Scientist: The target is a quercetin dioxygenase-like cupin family protein from Methylococcales.

Target sequence: MLKIPTTGLITAALSTLFLAGPHTVFAEPKTGFNRTVLLEKKLELPSPSIDTKMIRVEFPPAFKTPWHTHEGPGPRYVVKGTLKVVEGGKTNTYSAGQVFWETGDLMSVENIGDNVAELIIFELAPTK

Starting antibody Fv, numbered sequentially along each chain: VH: QVQLQESGPGLVKPSQTLSLTCSFSGFINSDGFYDFGWIRQPSGKGLEWLAYISYNDDTEYNPSLKSRLTISKDTSKNQVSLKITSVTAADTAVYFCARMGGPYFLYWGQGTLVTVSS VL: DIQMTQSTSSLSASVGDRVTITCRASQRIRSNVAWYQQKPGKAVKLLIYYASNLQSGVPSRFSGSGSGTDYTLTISSLQQEDFATYFCQQLTRFPLTFGQGTKLEIK

This is the structural model for those sequences.
Amino acid sequence: MLKIPTTGLITAALSTLFLAGPHTVFAEPKTGFNRTVLLEKKLELPSPSIDTKMIRVEFPPAFKTPWHTHEGPGPRYVVKGTLKVVEGGKTNTYSAGQVFWETGDLMSVENIGDNVAELIIFELAPTK
Amino acid sequence: QVQLQESGPGLVKPSQTLSLTCSFSGFINSDGFYDFGWIRQPSGKGLEWLAYISYNDDTEYNPSLKSRLTISKDTSKNQVSLKITSVTAADTAVYFCARMGGPYFLYWGQGTLVTVSS
Amino acid sequence: DIQMTQSTSSLSASVGDRVTITCRASQRIRSNVAWYQQKPGKAVKLLIYYASNLQSGVPSRFSGSGSGTDYTLTISSLQQEDFATYFCQQLTRFPLTFGQGTKLEIK
């Protein structure tokens, strides 16, 4: 009979029935699940209640922030580009995929790359 | 060769606005990212930070002087300015401008005395 | 706000002495402390940054140390030109704050 080579058949084959096994084909994509801890930090909270914020920042080429503070510490993730970070007497450079911790103390960030840089900030501030 | 020179009125009457100017020169910097601050010292007393201005005009002020302070910059004139409104005798001090190097004050002017007196 | 306290307002010493000036923060800070020298009629001079780093052009007899709340400036062998007032400053958070100063007088 015609279970036929028409579009209707396509759906069945694609979803579950791909009997044979094309499950062989489907099974192979499972290699690649991986977990990597990028940052682990012990933090003493000044309050049992904290406000959290997740902030996206885009840096034009050659842009440097003013010297500034943040209300709370937290991890930063570099999505793309290369950033020079000055905090606590130390200068460090971070590129795409890298994570660093900021204390919220006086600091400055500069995009030292030729393209827009992007940073994700996670702030852990005490609730007032 | 960075040089800073403060200038001010010398004498100001109570309740008036004190205006200070800092002229700066001698910096050679390809990126041009210079930040400045104002610091004062009453006679026989310590240093008190007043204000900060970034290269792109972001500002921070000492909250103890509340909203009496205004810092500004005119890069076309190589000048940084500070205004203090409603002055009293407590504002009598030597006033310094300084250029930041990193987060600390690296280059200082020699200061200008301002006396608030009737 | 972070207060910086220099408990000694003046200090007398002789040429050749080792002198230590102390500064205490009102809360723990991460060593973002500067030391400045002020002489009459001269611009204020940065000596030490980040608690222990000697600024370029400053004599090696000057050193800084400390962590947490307690910081010190040391002059290992006092010279006549070291007569001055010394200030610590925290640069960890706004408002930026100075110690009250310690006047060093040469006997």
């Amino acid at each position: 009979m015609l279970k036929i080579p028409t579009t209707g058949l396509i759906t069945a084959a694609l979803s579950t029935l791909f009997l044979a096994g094309p499950h062989t084909v489907f099974a192979e994509p499972k290699t690649g699940f991986n977990r990597t801890v990028l940052l682990e930090k012990k933090l003493e909270l000044p309050s049992p209640s904290i406000d959290t914020k997740m902030i996206r920042v885009e840096f034009p080429p050659a842009f440097k922030t003013p010297w500034h503070t943040h209300e709370g510490p937290g991890p930063r993730y570099v999505v793309k580009g290369t950033l020079k970070v000055v905090e606590g007497g130390k200068t460090n450079t971070y590129s795409a995929g890298q994570v660093f911790w900021e204390t919220g103390d006086l600091m400055s960030v500069e995009n030292i790359g030729d393209n827009v840089a992007e940073l994700i900030i996670f702030e852990l501030a005490p609730t007032k | 060769q960075v040089q800073l020179q403060e200038s001010g009125p010398g004498l100001v009457k109570p309740s008036q606005t004190l205006s200070l100017t800092c002229s700066f020169s001698g910096f050679i910097n390809s990126d041009g990212f210079y930040d400045f601050g104002w610091i004062r010292q009453p006679s026989g007393k310590g240093l008190e930070w007043l204000a900060y201005i970034s290269y792109n005009d972001d500002t921070e002020y000492n909250p103890s002087l509340k909203s009496r302070l205004t810092i500004s910059k005119d890069t076309s004139k190589n000048q940084v300015s500070l205004k203090i409104t409603s002055v009293t005798a407590a504002d009598t001090a030597v006033y310094f401008c300084a250029r930041m190097g990193g987060p600390y004050f690296l280059y200082w002017g020699q200061g200008t005395l301002v006396t608030v007196s009737s | 706000d972070i207060q910086m306290t220099q408990s000694t307002s003046s200090l007398s010493a002789s040429v050749g002495d080792r002198v230590t000036i102390t500064c205490r923060a009102s809360q723990r800070i991460r060593s973002n402390v500067a030391w400045y020298q002020q002489k009459p009629g001269k611009a204020v001079k940065l000596l030490i940054y980040y608690a222990s780093n000697l600024q370029s052009g400053v004599p090696s007899r000057f050193s800084g140390s400390g962590s947490g709340t307690d910081y010190t400036l040391t002059i290992s062998s006092l010279q006549q030109e070291d007569f001055a007032t010394y200030f610590c400053q925290q640069l960890t958070r706004f408002p930026l704050t100075f110690g009250q100063g310690t006047k060093l007088e040469i006997k």

Colleague: All the structures and outcomes here come from computation, not from experiment.

Scientist: How does heavy P103D alter the way the binder recognises the target?

Colleague: Predicted recognition worsens. Heavy Pro103, in CDR-H3, rests against target Trp67, whereas the aspartate mutant has no reliably modelled pose. A charged carboxylate is probably a poor replacement for a nonpolar ring beside tryptophan. The starting design remains our reference.

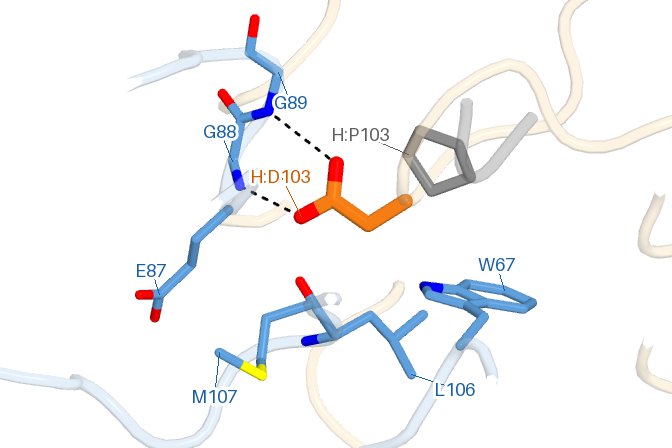
Heavy P103D, with the old side chain in gray, the new one in orange, and target residues including Trp67, Glu87 and Leu106 in blue. Dashes in these pictures mark polar contacts in a single prediction; only those that persist from model to model count as bonds in the text.

Scientist: Does heavy Y55F make the binder stick better to the target?

Colleague: No, it is predicted to make binding worse. Heavy Tyr55, in CDR-H2, lies against target Lys64 and hydrogen bonds to its backbone. The mutant's placement is uncertain, but phenylalanine lacks the hydroxyl, so losing that bond is the likely cost.

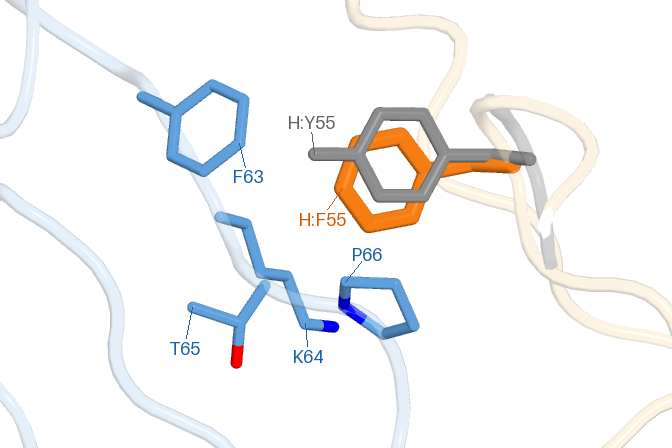
Heavy Y55F beside target Phe63, Lys64, Thr65 and Pro66.

Scientist: In the computational model, does heavy P103A tighten or loosen the complex?

Colleague: It loosens the modelled complex. Alanine has less surface than proline to offer target Trp67 and leaves the loop more flexible. Either could matter, though the pose is too doubtful to say which.

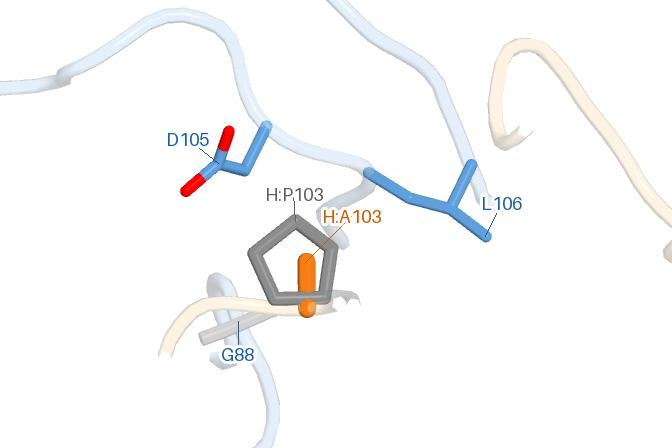
Heavy P103A, with the old binder laid onto the new pose, near target Gly88, Asp105 and Leu106.

Scientist: Is binding lost with light R93K?

Colleague: Yes, predicted binding declines. Light Arg93, in CDR-L3, touches target Thr69, hydrogen bonds to the backbone of target His70 and forms a salt bridge with target Asp105. Lysine's contacts cannot be assigned with confidence. It keeps the charge, so in this reference arginine's reach or its several hydrogen bond donors may matter.

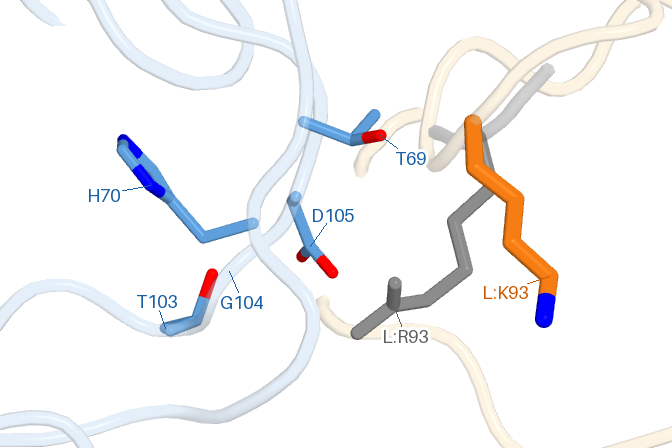
Light R93K near target Thr69, His70 and Asp105.

Scientist: Is it true that light R93N would leave binding unaffected?

Colleague: No, binding is expected to drop. Asparagine is neutral and much shorter, so it cannot replace the salt bridge to target Asp105 and may not reach target His70. That is an inference from chemistry, since the mutant's pose is unreliable.

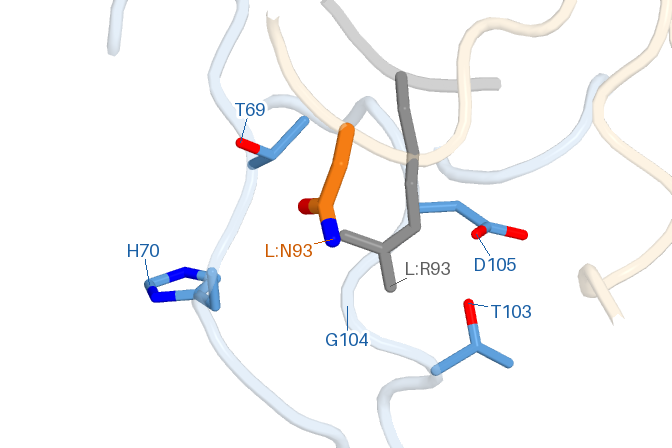
Light R93N with target Thr69, His70 and Asp105.

Scientist: How does light F94M alter recognition?

Colleague: Recognition worsens in the prediction. Light Phe94, in CDR-L3, makes a hydrophobic contact with target Leu106. Where methionine would settle is unclear. It is also nonpolar, but its flexible chain may cover the leucine less well than a broad, rigid ring.

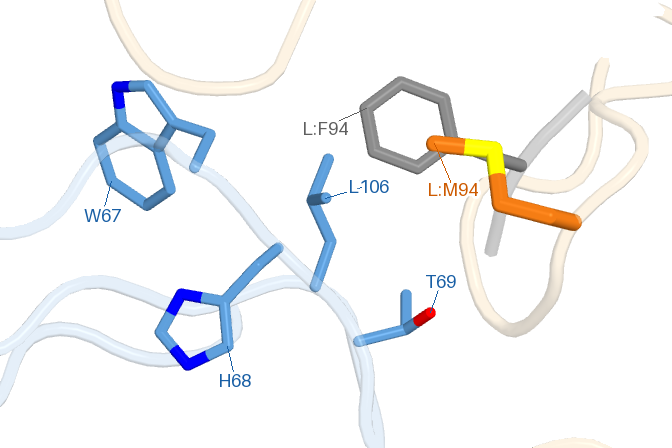
Light F94M near target Trp67, His68, Thr69 and Leu106.

Scientist: Does heavy P103V make the binder stick better?

Colleague: No, computed binding is worse, and no trustworthy pose emerges. Valine is nonpolar and close to proline in size, so hydrophobic bulk alone seems insufficient against target Trp67. Taken with aspartate and alanine, this suggests that proline's ring shape or backbone restraint is what counts.

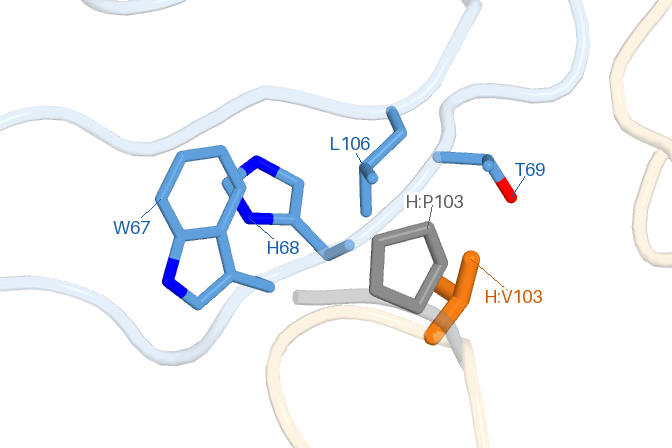
Heavy P103V, with the old binder laid onto the new pose, near target Trp67, His68, Thr69 and Leu106.

Scientist: Does heavy F33K tighten or loosen the modelled complex?

Colleague: It tightens the modelled complex, and this mutant becomes the reference. Heavy Phe33, in CDR-H1, simply leans on target Lys64. Lysine keeps that contact and adds a hydrogen bond to the backbone of target Ala62 and a salt bridge with target Glu110. Its hydrocarbon stem can pack while its charged tip serves polar partners. These gains apparently outweigh light Arg93 losing its packing with target Thr69 and its bond to target His70.

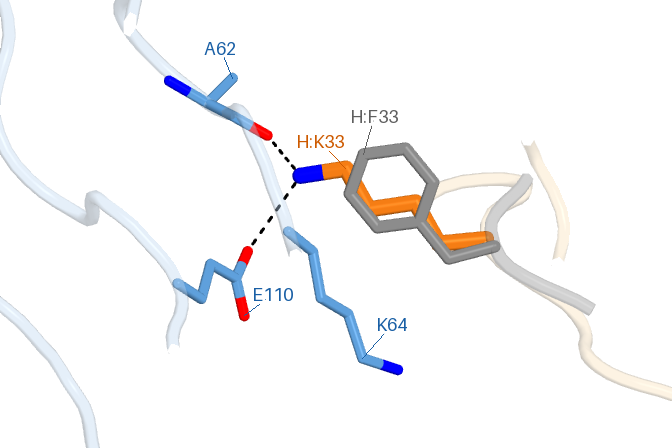
Heavy F33K beside target Ala62, Lys64 and Glu110.

Scientist: Is binding lost with heavy D35G?

Colleague: Yes, predicted binding declines sharply. Heavy Asp35, in CDR-H1, only grazes target Trp67, and the mutant cannot be placed reliably, so the contacts do not explain so large a fall. The aspartate may support the surrounding loops in a way that glycine cannot.

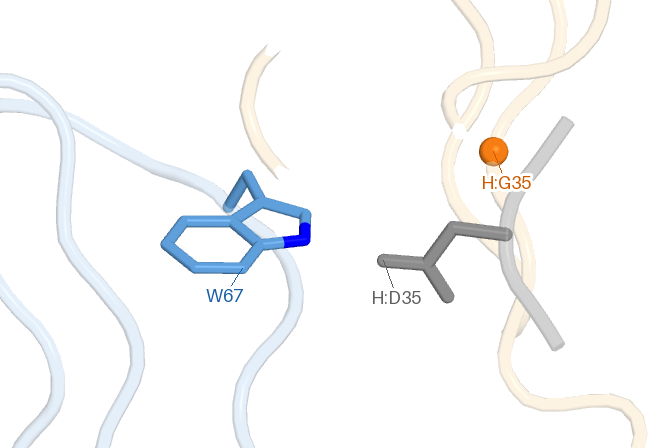
Heavy D35G near target Trp67.

Scientist: Would light Y50K leave binding unaffected?

Colleague: No, binding is predicted to drop. Light Tyr50, in CDR-L2, lies across target Gly88, Gly89 and Lys90. Glycines leave the backbone accessible, which suits a flat ring. The mutant's geometry is uncertain, but lysine gives up that flat face and may be repelled by target Lys90.

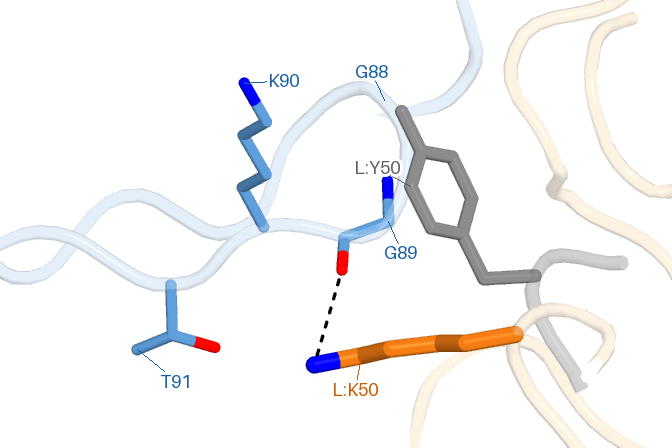
Light Y50K beside target Gly88, Gly89, Lys90 and Thr91.

Scientist: With heavy Lys33 in place, how does heavy P103D alter recognition?

Colleague: Predicted recognition worsens greatly. The proline that meets target Trp67 is removed, and again there is no dependable pose. The contacts made by heavy Lys33 do not appear to compensate for disturbing CDR-H3.

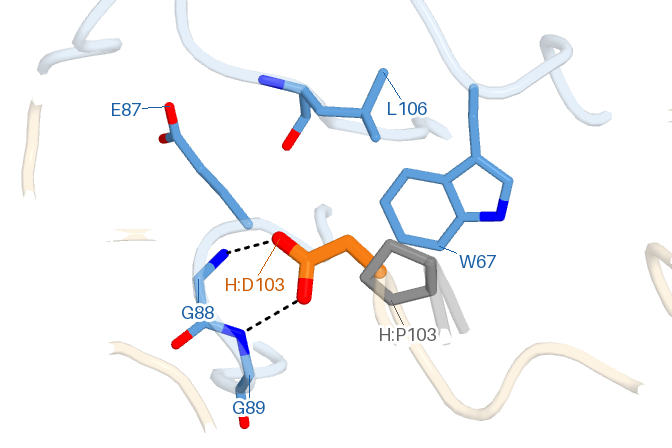
Heavy P103D with target Trp67, Glu87, Gly88, Gly89 and Leu106.

Scientist: Does heavy D58Y make the binder stick better?

Colleague: Yes, it improves predicted binding, and it joins heavy F33K in the reference. Both residues at this CDR-H2 position contact target Pro66, but an aromatic face is generally a better partner for a proline ring than a carboxylate is. Nearby, heavy Asn56 gains a hydrogen bond to the backbone of target Lys64, so part of the benefit may be indirect.

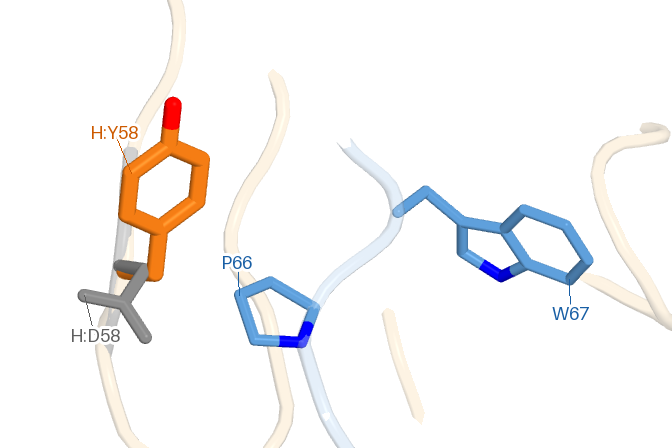
Heavy D58Y beside target Pro66 and Trp67.

Scientist: Against this reference, does heavy Y55F tighten or loosen the complex?

Colleague: It loosens the computed complex. Phenylalanine still sits against target Lys64, but the hydrogen bond to that residue's backbone disappears, as does the one from heavy Asn56. The hydroxyl seems both to bind the target and to help position its own loop.

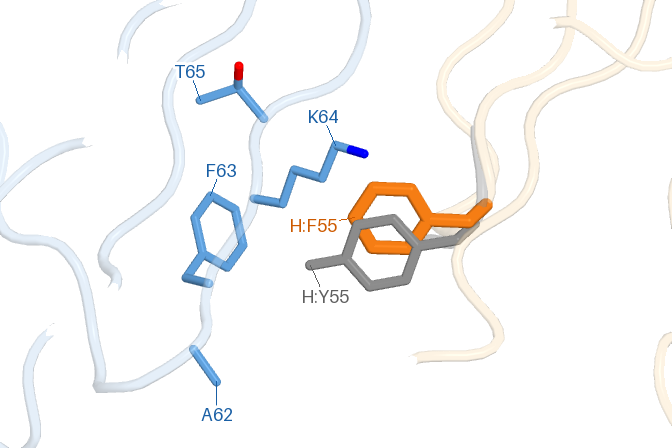
Heavy Y55F near target Ala62, Phe63, Lys64 and Thr65.

Scientist: Is binding lost with heavy N56D?

Colleague: Yes, modelled binding falls steeply. The amide of heavy Asn56 can donate a hydrogen bond to the target Lys64 backbone, while aspartate has no side-chain donor and merely brushes target Phe63. Heavy Lys33 also loses its packing with target Lys64 and its salt bridge to target Glu110, perhaps because the new negative charge draws it away. Light Arg93 gains bonds to the backbone of target His70 and Gly104, which evidently do not make up the difference.

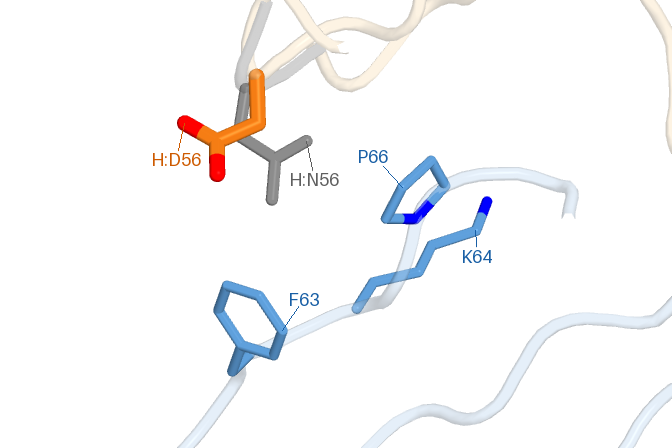
Heavy N56D near target Phe63, Lys64 and Pro66.

Scientist: Is it true that heavy K33Y would leave binding unaffected?

Colleague: No, binding is expected to drop. Tyrosine keeps the hydrogen bond to target Ala62 and the contact with target Lys64, but loses the packing against Ala62 and the salt bridge to target Glu110. Heavy Asn56 loses its bond too, although light Arg93 again bonds to the backbone of target His70 and Gly104. Lysine outranks both phenylalanine and tyrosine here, which points to the value of its charge.

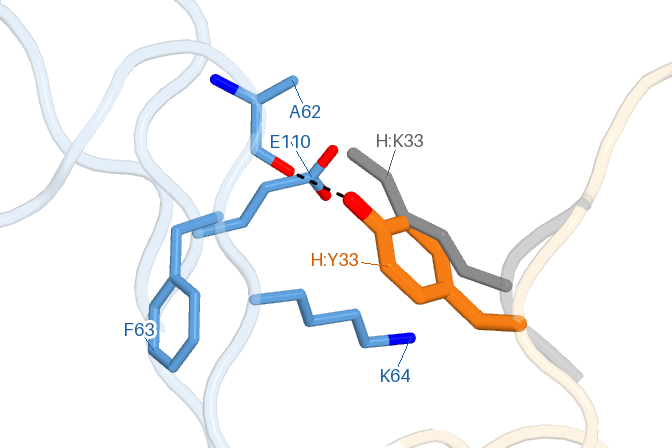
Heavy K33Y beside target Ala62, Phe63, Lys64 and Glu110.

Scientist: How does light L91I alter the way the binder recognises the target?

Colleague: Predicted recognition improves, and the substitution is carried into the reference. Leucine and isoleucine at this CDR-L3 position both only skim target Leu106, so direct contact does not explain it. Elsewhere, heavy Pro103 gains packing against target Leu106, while the backbone of heavy Gly102 loses a hydrogen bond to target Trp67. Moving the side chain's branch point may shift how CDR-H3 sits.

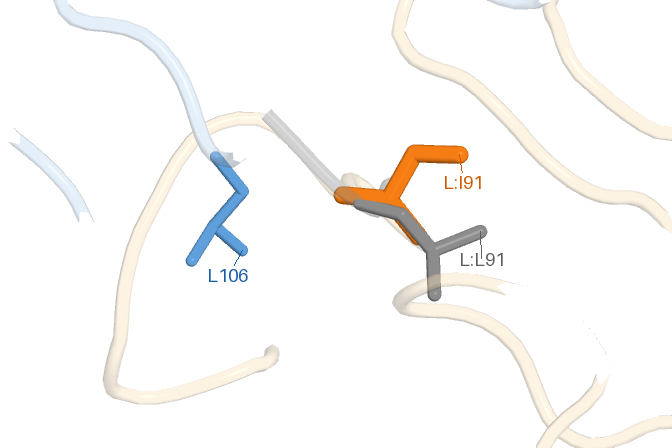
Light L91I near target Leu106.

Scientist: In this background, does light R93K make the binder stick better?

Colleague: No, predicted binding stays roughly where it was, and the reference keeps arginine. Either residue makes only glancing contact with target Thr69 and Leu106. In the starting design, arginine has a hydrogen bond and a salt bridge at stake. Here it has neither, which probably explains why the same substitution is now tolerated.

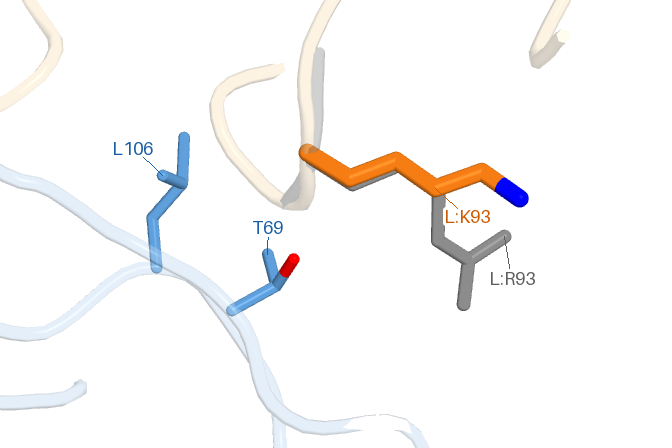
Light R93K near target Thr69 and Leu106.

Scientist: Which design ranks best overall?

Colleague: The one carrying heavy F33K + heavy D58Y + light L91I. It ranks far above the start, and its interface is predicted with confidence.

Its sequence is: VH: QVQLQESGPGLVKPSQTLSLTCSFSGFINSDGKYDFGWIRQPSGKGLEWLAYISYNDYTEYNPSLKSRLTISKDTSKNQVSLKITSVTAADTAVYFCARMGGPYFLYWGQGTLVTVSS VL: DIQMTQSTSSLSASVGDRVTITCRASQRIRSNVAWYQQKPGKAVKLLIYYASNLQSGVPSRFSGSGSGTDYTLTISSLQQEDFATYFCQQITRFPLTFGQGTKLEIK

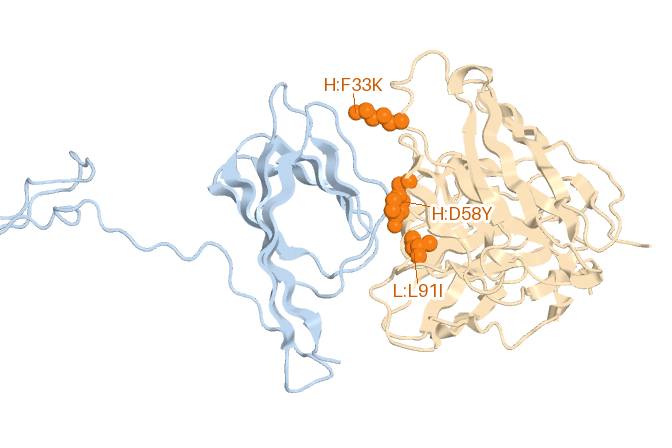
The whole complex, with the target in pale blue, the binder in pale orange, and the side chains from heavy F33K + heavy D58Y + light L91I as orange spheres.

Scientist: What does this target want from a binder?

Colleague: The predictions favor hydrogen bonds to the backbone of the target loop from Ala62 to Trp67, with rings against its side chains. Heavy Tyr55 and Asn56 bond to target Lys64, and heavy Tyr52 bonds to target Trp67. Heavy Tyr52, Ser54 and Tyr58 cover target Pro66, with tyrosine preferred to aspartate at heavy 58. Heavy 33 does best with a long, positive side chain that reaches both target Ala62 and Glu110. Heavy 103 favors proline, which meets target Trp67 and Leu106.

On the light chain, they favor aromatic rings, with Tyr50 over target Gly88 and Gly89 and Phe94 against target Leu106, along with isoleucine over leucine at light 91. Light Arg30 and Asn32 give target Asp105 polar partners, and light Thr92 pairs backbone to backbone with target Leu106, though no mutant tests those three.

The predictions argue against replacing heavy Pro103, removing the hydroxyl of heavy Tyr55, making heavy 56 acidic, or trading the rings at light 50 and 94 for flexible chains. They also favor keeping heavy Asp35, where glycine is very costly even though the aspartate hardly meets the target.